How do you grip a set of helices where greasy side chains lie interleaved with histidines, amides and charges? A binder has to cover the hydrocarbon without leaving polar groups buried and unpaired. That is the problem this DUF2019 domain-containing protein from Bacteroidota poses for our nanobody. Every structure and binding change here is a computed prediction, not an observation.

Here is the target: MDKLITDYIELATNHVELLFDGDSKKANKIHKKLMDIVLKIRKDKSLHGLYFDLLENKIITVRMWTAVEFSNTFEEKALRKLIEIEKLDSILSLTAYSLIDSIKKGMIKKVNWIDE

And here is the starting nanobody: QVQLQESGGGLVQAGGSLRLSCAASGGTKGISVFAWFRQAPGKAREFAAGINVRYDRTDYEDSVKGRFTISRDNAKNTMYLQMNSLKPEDTAVYYCAALVLFFFFRFGFFHFKIYWGKGTQVTVSS

Structure prediction before any mutation:
Amino acid sequence: MDKLITDYIELATNHVELLFDGDSKKANKIHKKLMDIVLKIRKDKSLHGLYFDLLENKIITVRMWTAVEFSNTFEEKALRKLIEIEKLDSILSLTAYSLIDSIKKGMIKKVNWIDE
Amino acid sequence: QVQLQESGGGLVQAGGSLRLSCAASGGTKGISVFAWFRQAPGKAREFAAGINVRYDRTDYEDSVKGRFTISRDNAKNTMYLQMNSLKPEDTAVYYCAALVLFFFFRFGFFHFKIYWGKGTQVTVSS
Repeated sequence: MDKLITDYIELATNHVELLFDGDSKKANKIHKKLMDIVLKIRKDKSLHGLYFDLLENKIITVRMWTAVEFSNTFEEKALRKLIEIEKLDSILSLTAYSLIDSIKKGMIKKVNWIDE
Repeated sequence: QVQLQESGGGLVQAGGSLRLSCAASGGTKGISVFAWFRQAPGKAREFAAGINVRYDRTDYEDSVKGRFTISRDNAKNTMYLQMNSLKPEDTAVYYCAALVLFFFFRFGFFHFKIYWGKGTQVTVSS
């Protein structure tokens, strides 16, 4: 597995732990690093298949980020994944309702930088 | 910047009831989910109940279903946990939590933050 993908997953694991520990300052630092890696993955076409496969990752936040990332291109698949996440008993799964609503209303597509 | 203040904890006999309150202040507009977590002595903090603020969709941990009810006051940034049929196993510090979504529209990503209250002790005696 590519180093950028493995680094992303490792950072996401640390991020979710820090999020629930209440260490927002460290979680924010990790999130900034995640966004930097996302930029590199987006620019490297050879990684996009592996990136899309993260839709099935064991980490719930990775699945949610991946679903939103590909929602403009693969809306039905993204919505199905978010609906699966809704069925989990967690504070993060309850947020999936908000993400589904945003995708269905075209809010992400309209605000998604396509024309901006 | 979200600040959470719990109240309503205390000592109660088994079979009794308590109502916990959580008042949110500060940057509350982005709150997507209110939740209650609890931490029993020597155990990890665990999800007990949650509510999505826009859709009023609720979720409960299996051990509290039918006994606990999460709700919120539409006019206030206040969430409640009605706890009925309390058992000694419910003894824990109860934490209010608020999950905020931050969208980075130019980048096309989003961030989670969880804000925590300081907790309130609930003790259920035999």

Numbering runs sequentially along each chain, without an antibody scheme. Each round edits the incumbent, the best nanobody so far, and I will mark the target's residues as such.

We begin with S32→Y + R54→K. S32 in CDR1 grazes target T95 and S98, while R54 in CDR2 sits near the like-charged target K105. The pair is predicted to diminish binding. The tyrosine hydrogen-bonds to target T95 and the lysine pairs with target D101, but the binder's V33 and A35 leave target I91, which may outweigh those gains.

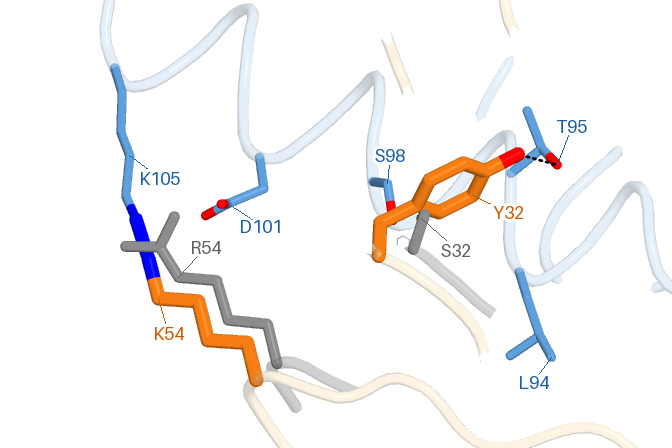
S32→Y + R54→K near target T95, S98 and D101, with old side chains gray, new ones orange and target residues blue. Throughout, dashed lines are the polar contacts of just the one model drawn; the description keeps to bonds found in a majority of the models.

Round two is F110→I, in CDR3. The phenylalanine lies against target M64, W65, V68 and L99, and its backbone hydrogen-bonds to target H31 and W65. The modelled interface deteriorates sharply. Isoleucine reaches target V68, L99 and I108 but loses the other packing and both bonds. The ring probably fills this hollow and positions the backbone too.

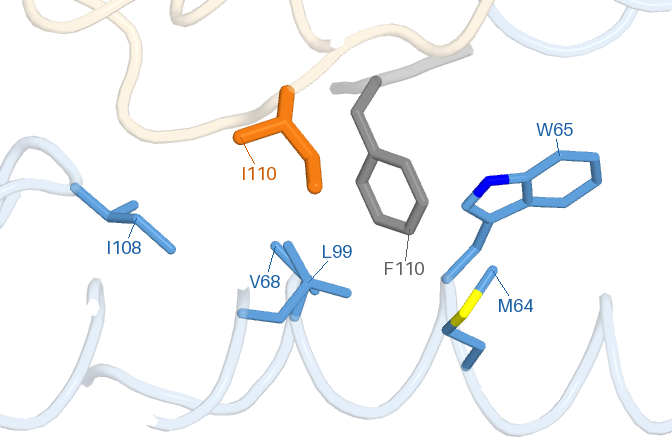
F110→I among target M64, W65, V68 and L99.

Next comes F107→W + H111→L. F107 covers target M35, V38 and L39; H111 touches target H15 and H31 and bonds to target N28. This variant is inferior by the score. Tryptophan keeps a backbone bond to target R42 but sheds the packing, and leucine meets target H31 and M35 without the histidine's hydrogen bond. Either loss could matter.

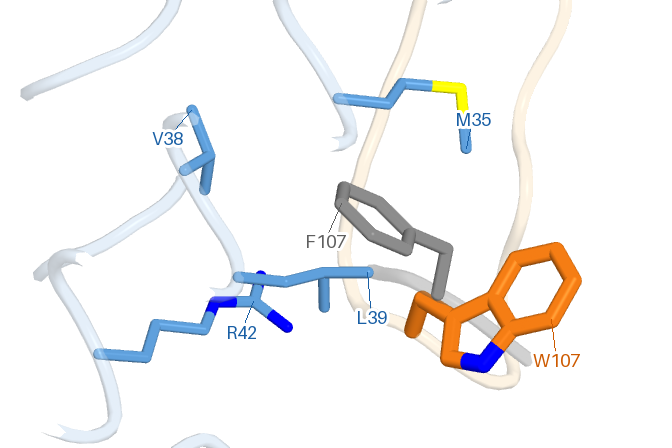
F107→W beside target M35, V38, L39 and R42.

In round four, L101→F + I114→V changes a leucine resting on target T95 and an isoleucine spanning target L19, F20 and I91. It comes out far behind in the prediction. Phenylalanine moves to target L99, and valine reaches only target L19, so the hydrophobic cover seems to thin.

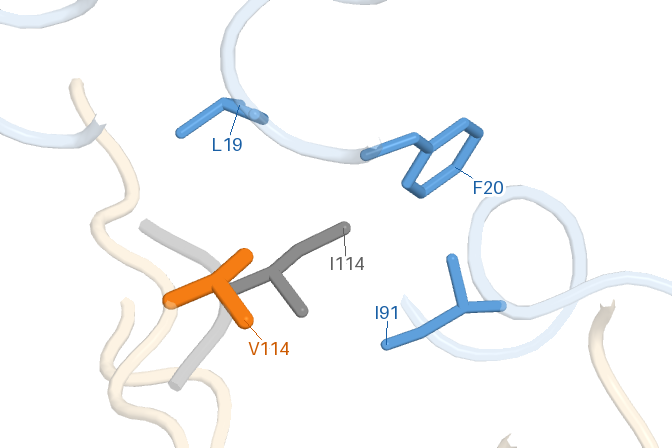
I114→V facing target L19, F20 and I91.

Round five tries F103→T + F109→H. F103 leans on target L99, and F109 on target H31, M35, V38 and W65. The modelled interface improves, and this becomes the incumbent. Threonine finds no lasting partner, while histidine stays against target M35 and W65 and hydrogen-bonds to target H31. A polar ring plausibly suits this mixed patch, though neither edit is tested alone.

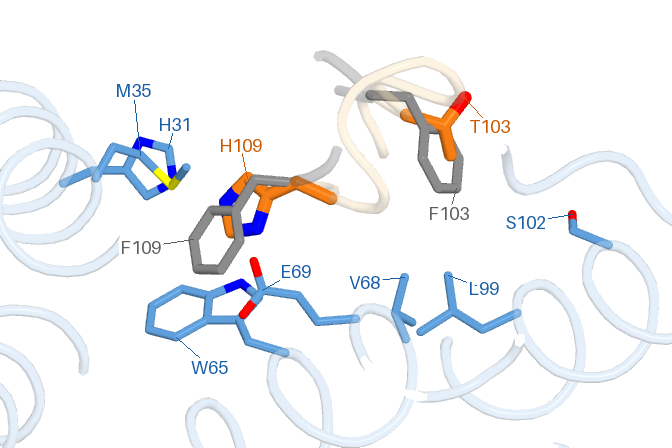
F103→T + F109→H with target H31, M35, W65 and L99.

Now take N52→Y in CDR2, where asparagine touches target L94 and hydrogen-bonds to its backbone and to target S98. The edit is predicted to destabilize the complex severely. No reliable binding arrangement emerges, so we can only suspect that tyrosine is too bulky for this close polar contact.

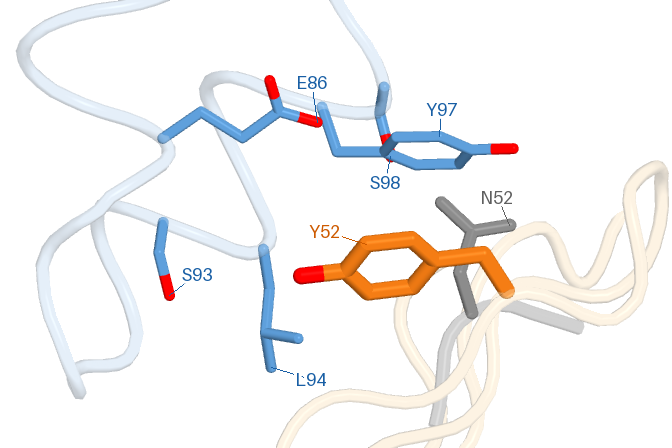
N52→Y near target L94, Y97 and S98.

Round seven combines V33→E + G50→P + G108→Y + H111→Y. V33 contacts target I91 and L94, G50 skims target L94, G108 brushes the area around target V68, and H111 rests on target H31. The result is far inferior by the score, and its placement is uncertain. A charge against hydrocarbon, or the loss of flexible glycines, could be responsible.

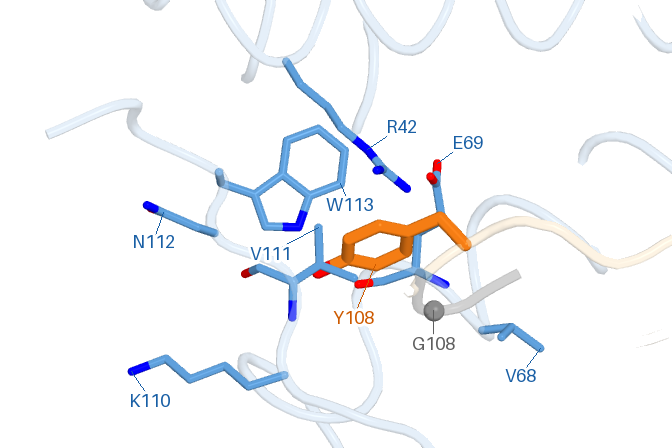
G108→Y, overlaid on the incumbent's pose, near target V68, E69 and V111.

Round eight makes one edit, H111→N, replacing the histidine that lies on target H31. It is predicted to boost binding, and we carry it forward. Asparagine keeps that contact and hydrogen-bonds to target H15 and N28. Its compact amide, both donor and acceptor, appears well matched to this polar corner.

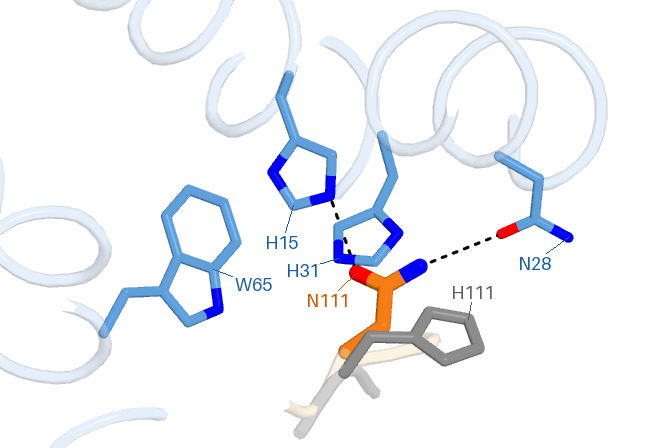
H111→N among target H15, N28 and H31.

Then we have R57→K + D59→V + H109→G + F110→Y. R57 touches target Y97, and D59 target D89 and L94; H109 and F110 both bond to target H31 and pack around target W65. The set comes out behind in the prediction. Lysine bonds to the backbone of target E86 and valine removes a charge repulsion. But glycine gives up nearly all the histidine's contacts, and tyrosine loses the backbone bond to target W65, perhaps the greater costs.

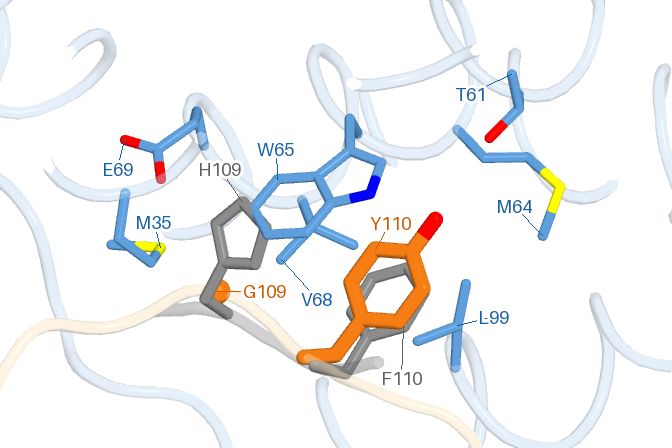
H109→G + F110→Y beside target M35, M64 and W65.

Round ten is N52→I + L101→I + F107→P + F112→M. N52 bonds to target L94, L101 grazes target S98, the F107 backbone bonds to target R42, and F112 nestles among target L19, T61, M64, L92 and T95. The modelled interface deteriorates. All four replacements find packing, but both hydrogen bonds go, and methionine misses target M64 and T95. It may fill that space less fully than a ring.

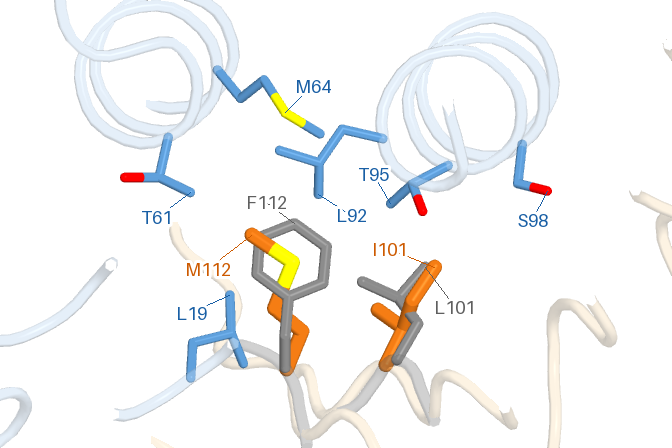
L101→I + F112→M with target L19, M64, L92 and T95.

Consider A35→I + F105→M + F107→G + K113→L. A35 meets target I91, F105 spreads over target L99, S102, M107 and I108, F107 bonds to target R42, and K113 touches target S24. These edits are predicted to diminish binding greatly. With no trustworthy pose, contacts cannot say why, though crowding at binder position 35 is conceivable.

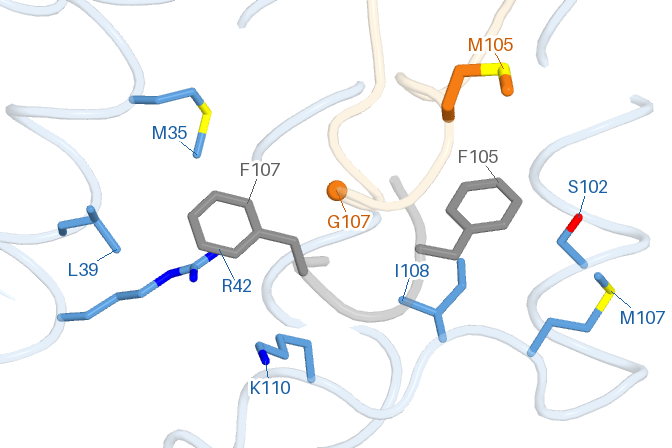
F105→M + F107→G, overlaid on the incumbent's pose, near target R42, M107 and I108.

Round twelve brings N52→W + F105→R + F110→I + K113→Y, whose old partners include target L94, I108, W65 and S24, respectively. It falls far behind in the prediction, again without a dependable pose. F110→I and a large ring at binder position 52 have each been costly alone, so both are suspects.

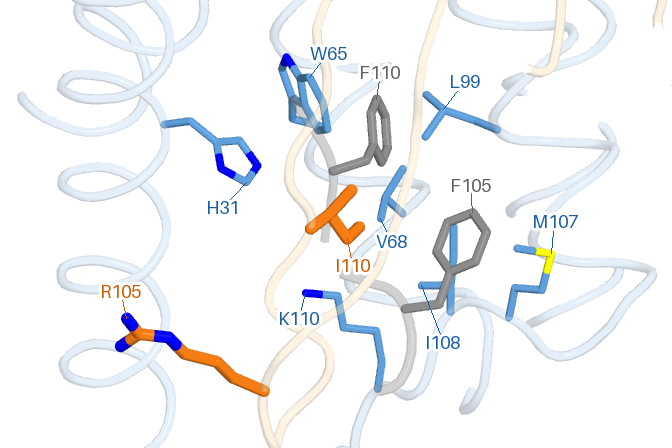
F105→R + F110→I near target W65, L99 and I108.

At the base of CDR3, we try A97→Y + L99→Y. The alanine just reaches target I91, and the leucine contacts target I91, L92 and T95. The pair is predicted to destabilize the complex strongly. The binder's Y97 meets target I91, its Y99 keeps only target T95, and the nanobody shifts, suggesting too little room for two rings.

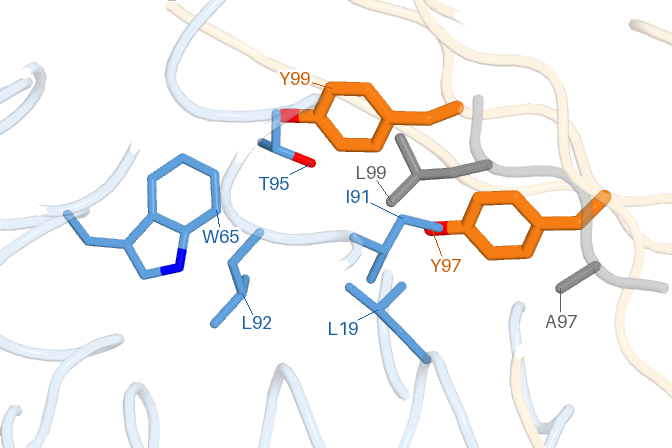
A97→Y + L99→Y against target I91, L92 and T95.

Round fourteen isolates F107→D, at the residue whose backbone bonds to target R42. The variant is much inferior by the score. Aspartate loses that bond and only skirts target R42 and K109. Nearby positive charge is apparently not enough to hold this short acid in place.

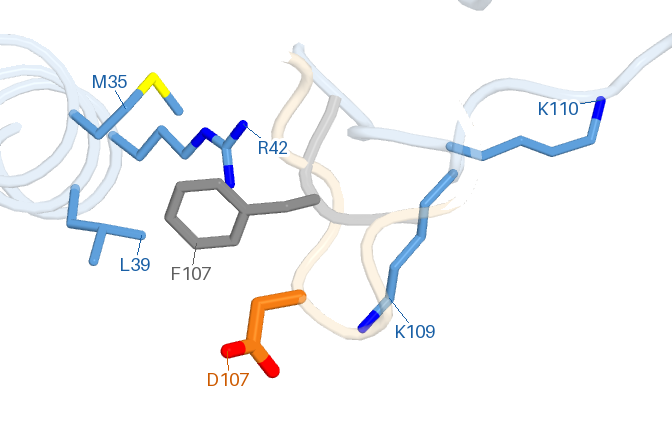
F107→D near target R42 and K109.

Round fifteen joins K29→G + F107→E + K113→E + I114→L. K29 has no regular partner, F107 bonds to target R42, K113 touches target S24, and I114 covers target L19 and F20. The combination comes out ahead in the prediction and becomes the incumbent. G29 stays unengaged, L114 preserves the packing, and E113 adds a hydrogen bond to target N28. Unlike aspartate, E107 retains the backbone bond, so charge alone seems not to explain round fourteen. The new bond may help, but the credit cannot be divided.

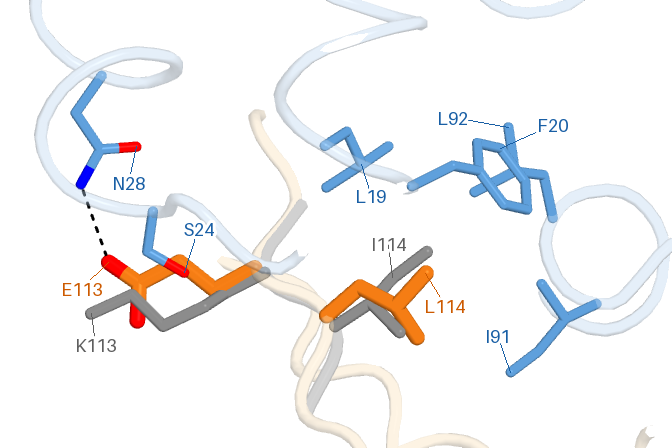
K113→E + I114→L with target L19, F20, S24 and N28.

Round sixteen is T58→Y, at a CDR2 position in faint contact with target L94. Predicted binding is essentially unchanged, and the incumbent stays. Tyrosine is just as marginal a contact, which probably explains the indifference.

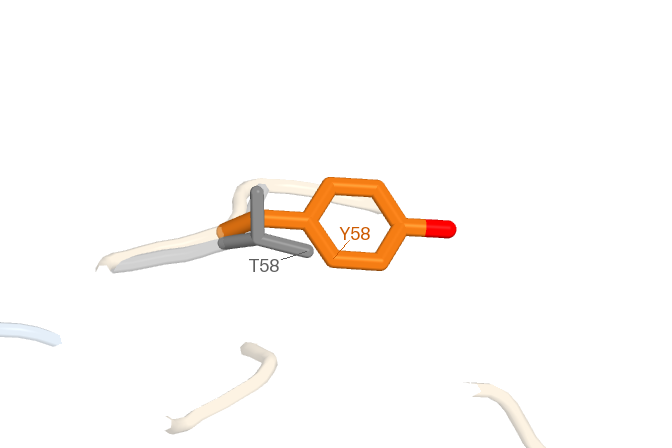
T58→Y, with no target residue close enough to draw.

The best design is therefore that of round fifteen, carrying K29→G + F103→T + F107→E + F109→H + H111→N + K113→E + I114→L. It is far superior to the start by the score, and its interface is modelled with confidence.

Its sequence is: QVQLQESGGGLVQAGGSLRLSCAASGGTGGISVFAWFRQAPGKAREFAAGINVRYDRTDYEDSVKGRFTISRDNAKNTMYLQMNSLKPEDTAVYYCAALVLFTFFREGHFNFELYWGKGTQVTVSS

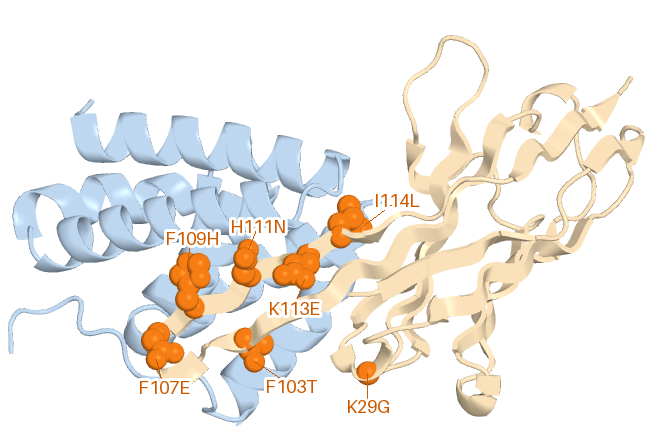
The whole final complex, target pale blue and binder pale orange, with changed side chains as orange spheres.

So what does this target want? The predictions favor a hydrophobic CDR3 core with polar partners alongside. The binder's F110, the best-supported anchor, fills the space by target M64, W65 and V68. Its F112 covers the neighboring patch, and its leucines at 99 and 114 cover target I91 and L92, and target L19 and F20. Facing target H15, N28 and H31, they favor hydrogen bonders: asparagine at binder position 111, tested alone, and histidine at 109 and glutamate at 113, supported only in combination. They also favor keeping the binder's small N52 and the backbone bond from its residue 107 to target R42.

What they disfavor in the binder is a large ring at 52, paired tyrosines at 97 and 99, isoleucine at 110 and aspartate at 107. The designs predicted to bind best keep the snug hydrophobic packing and give the polar groups beside it a partner.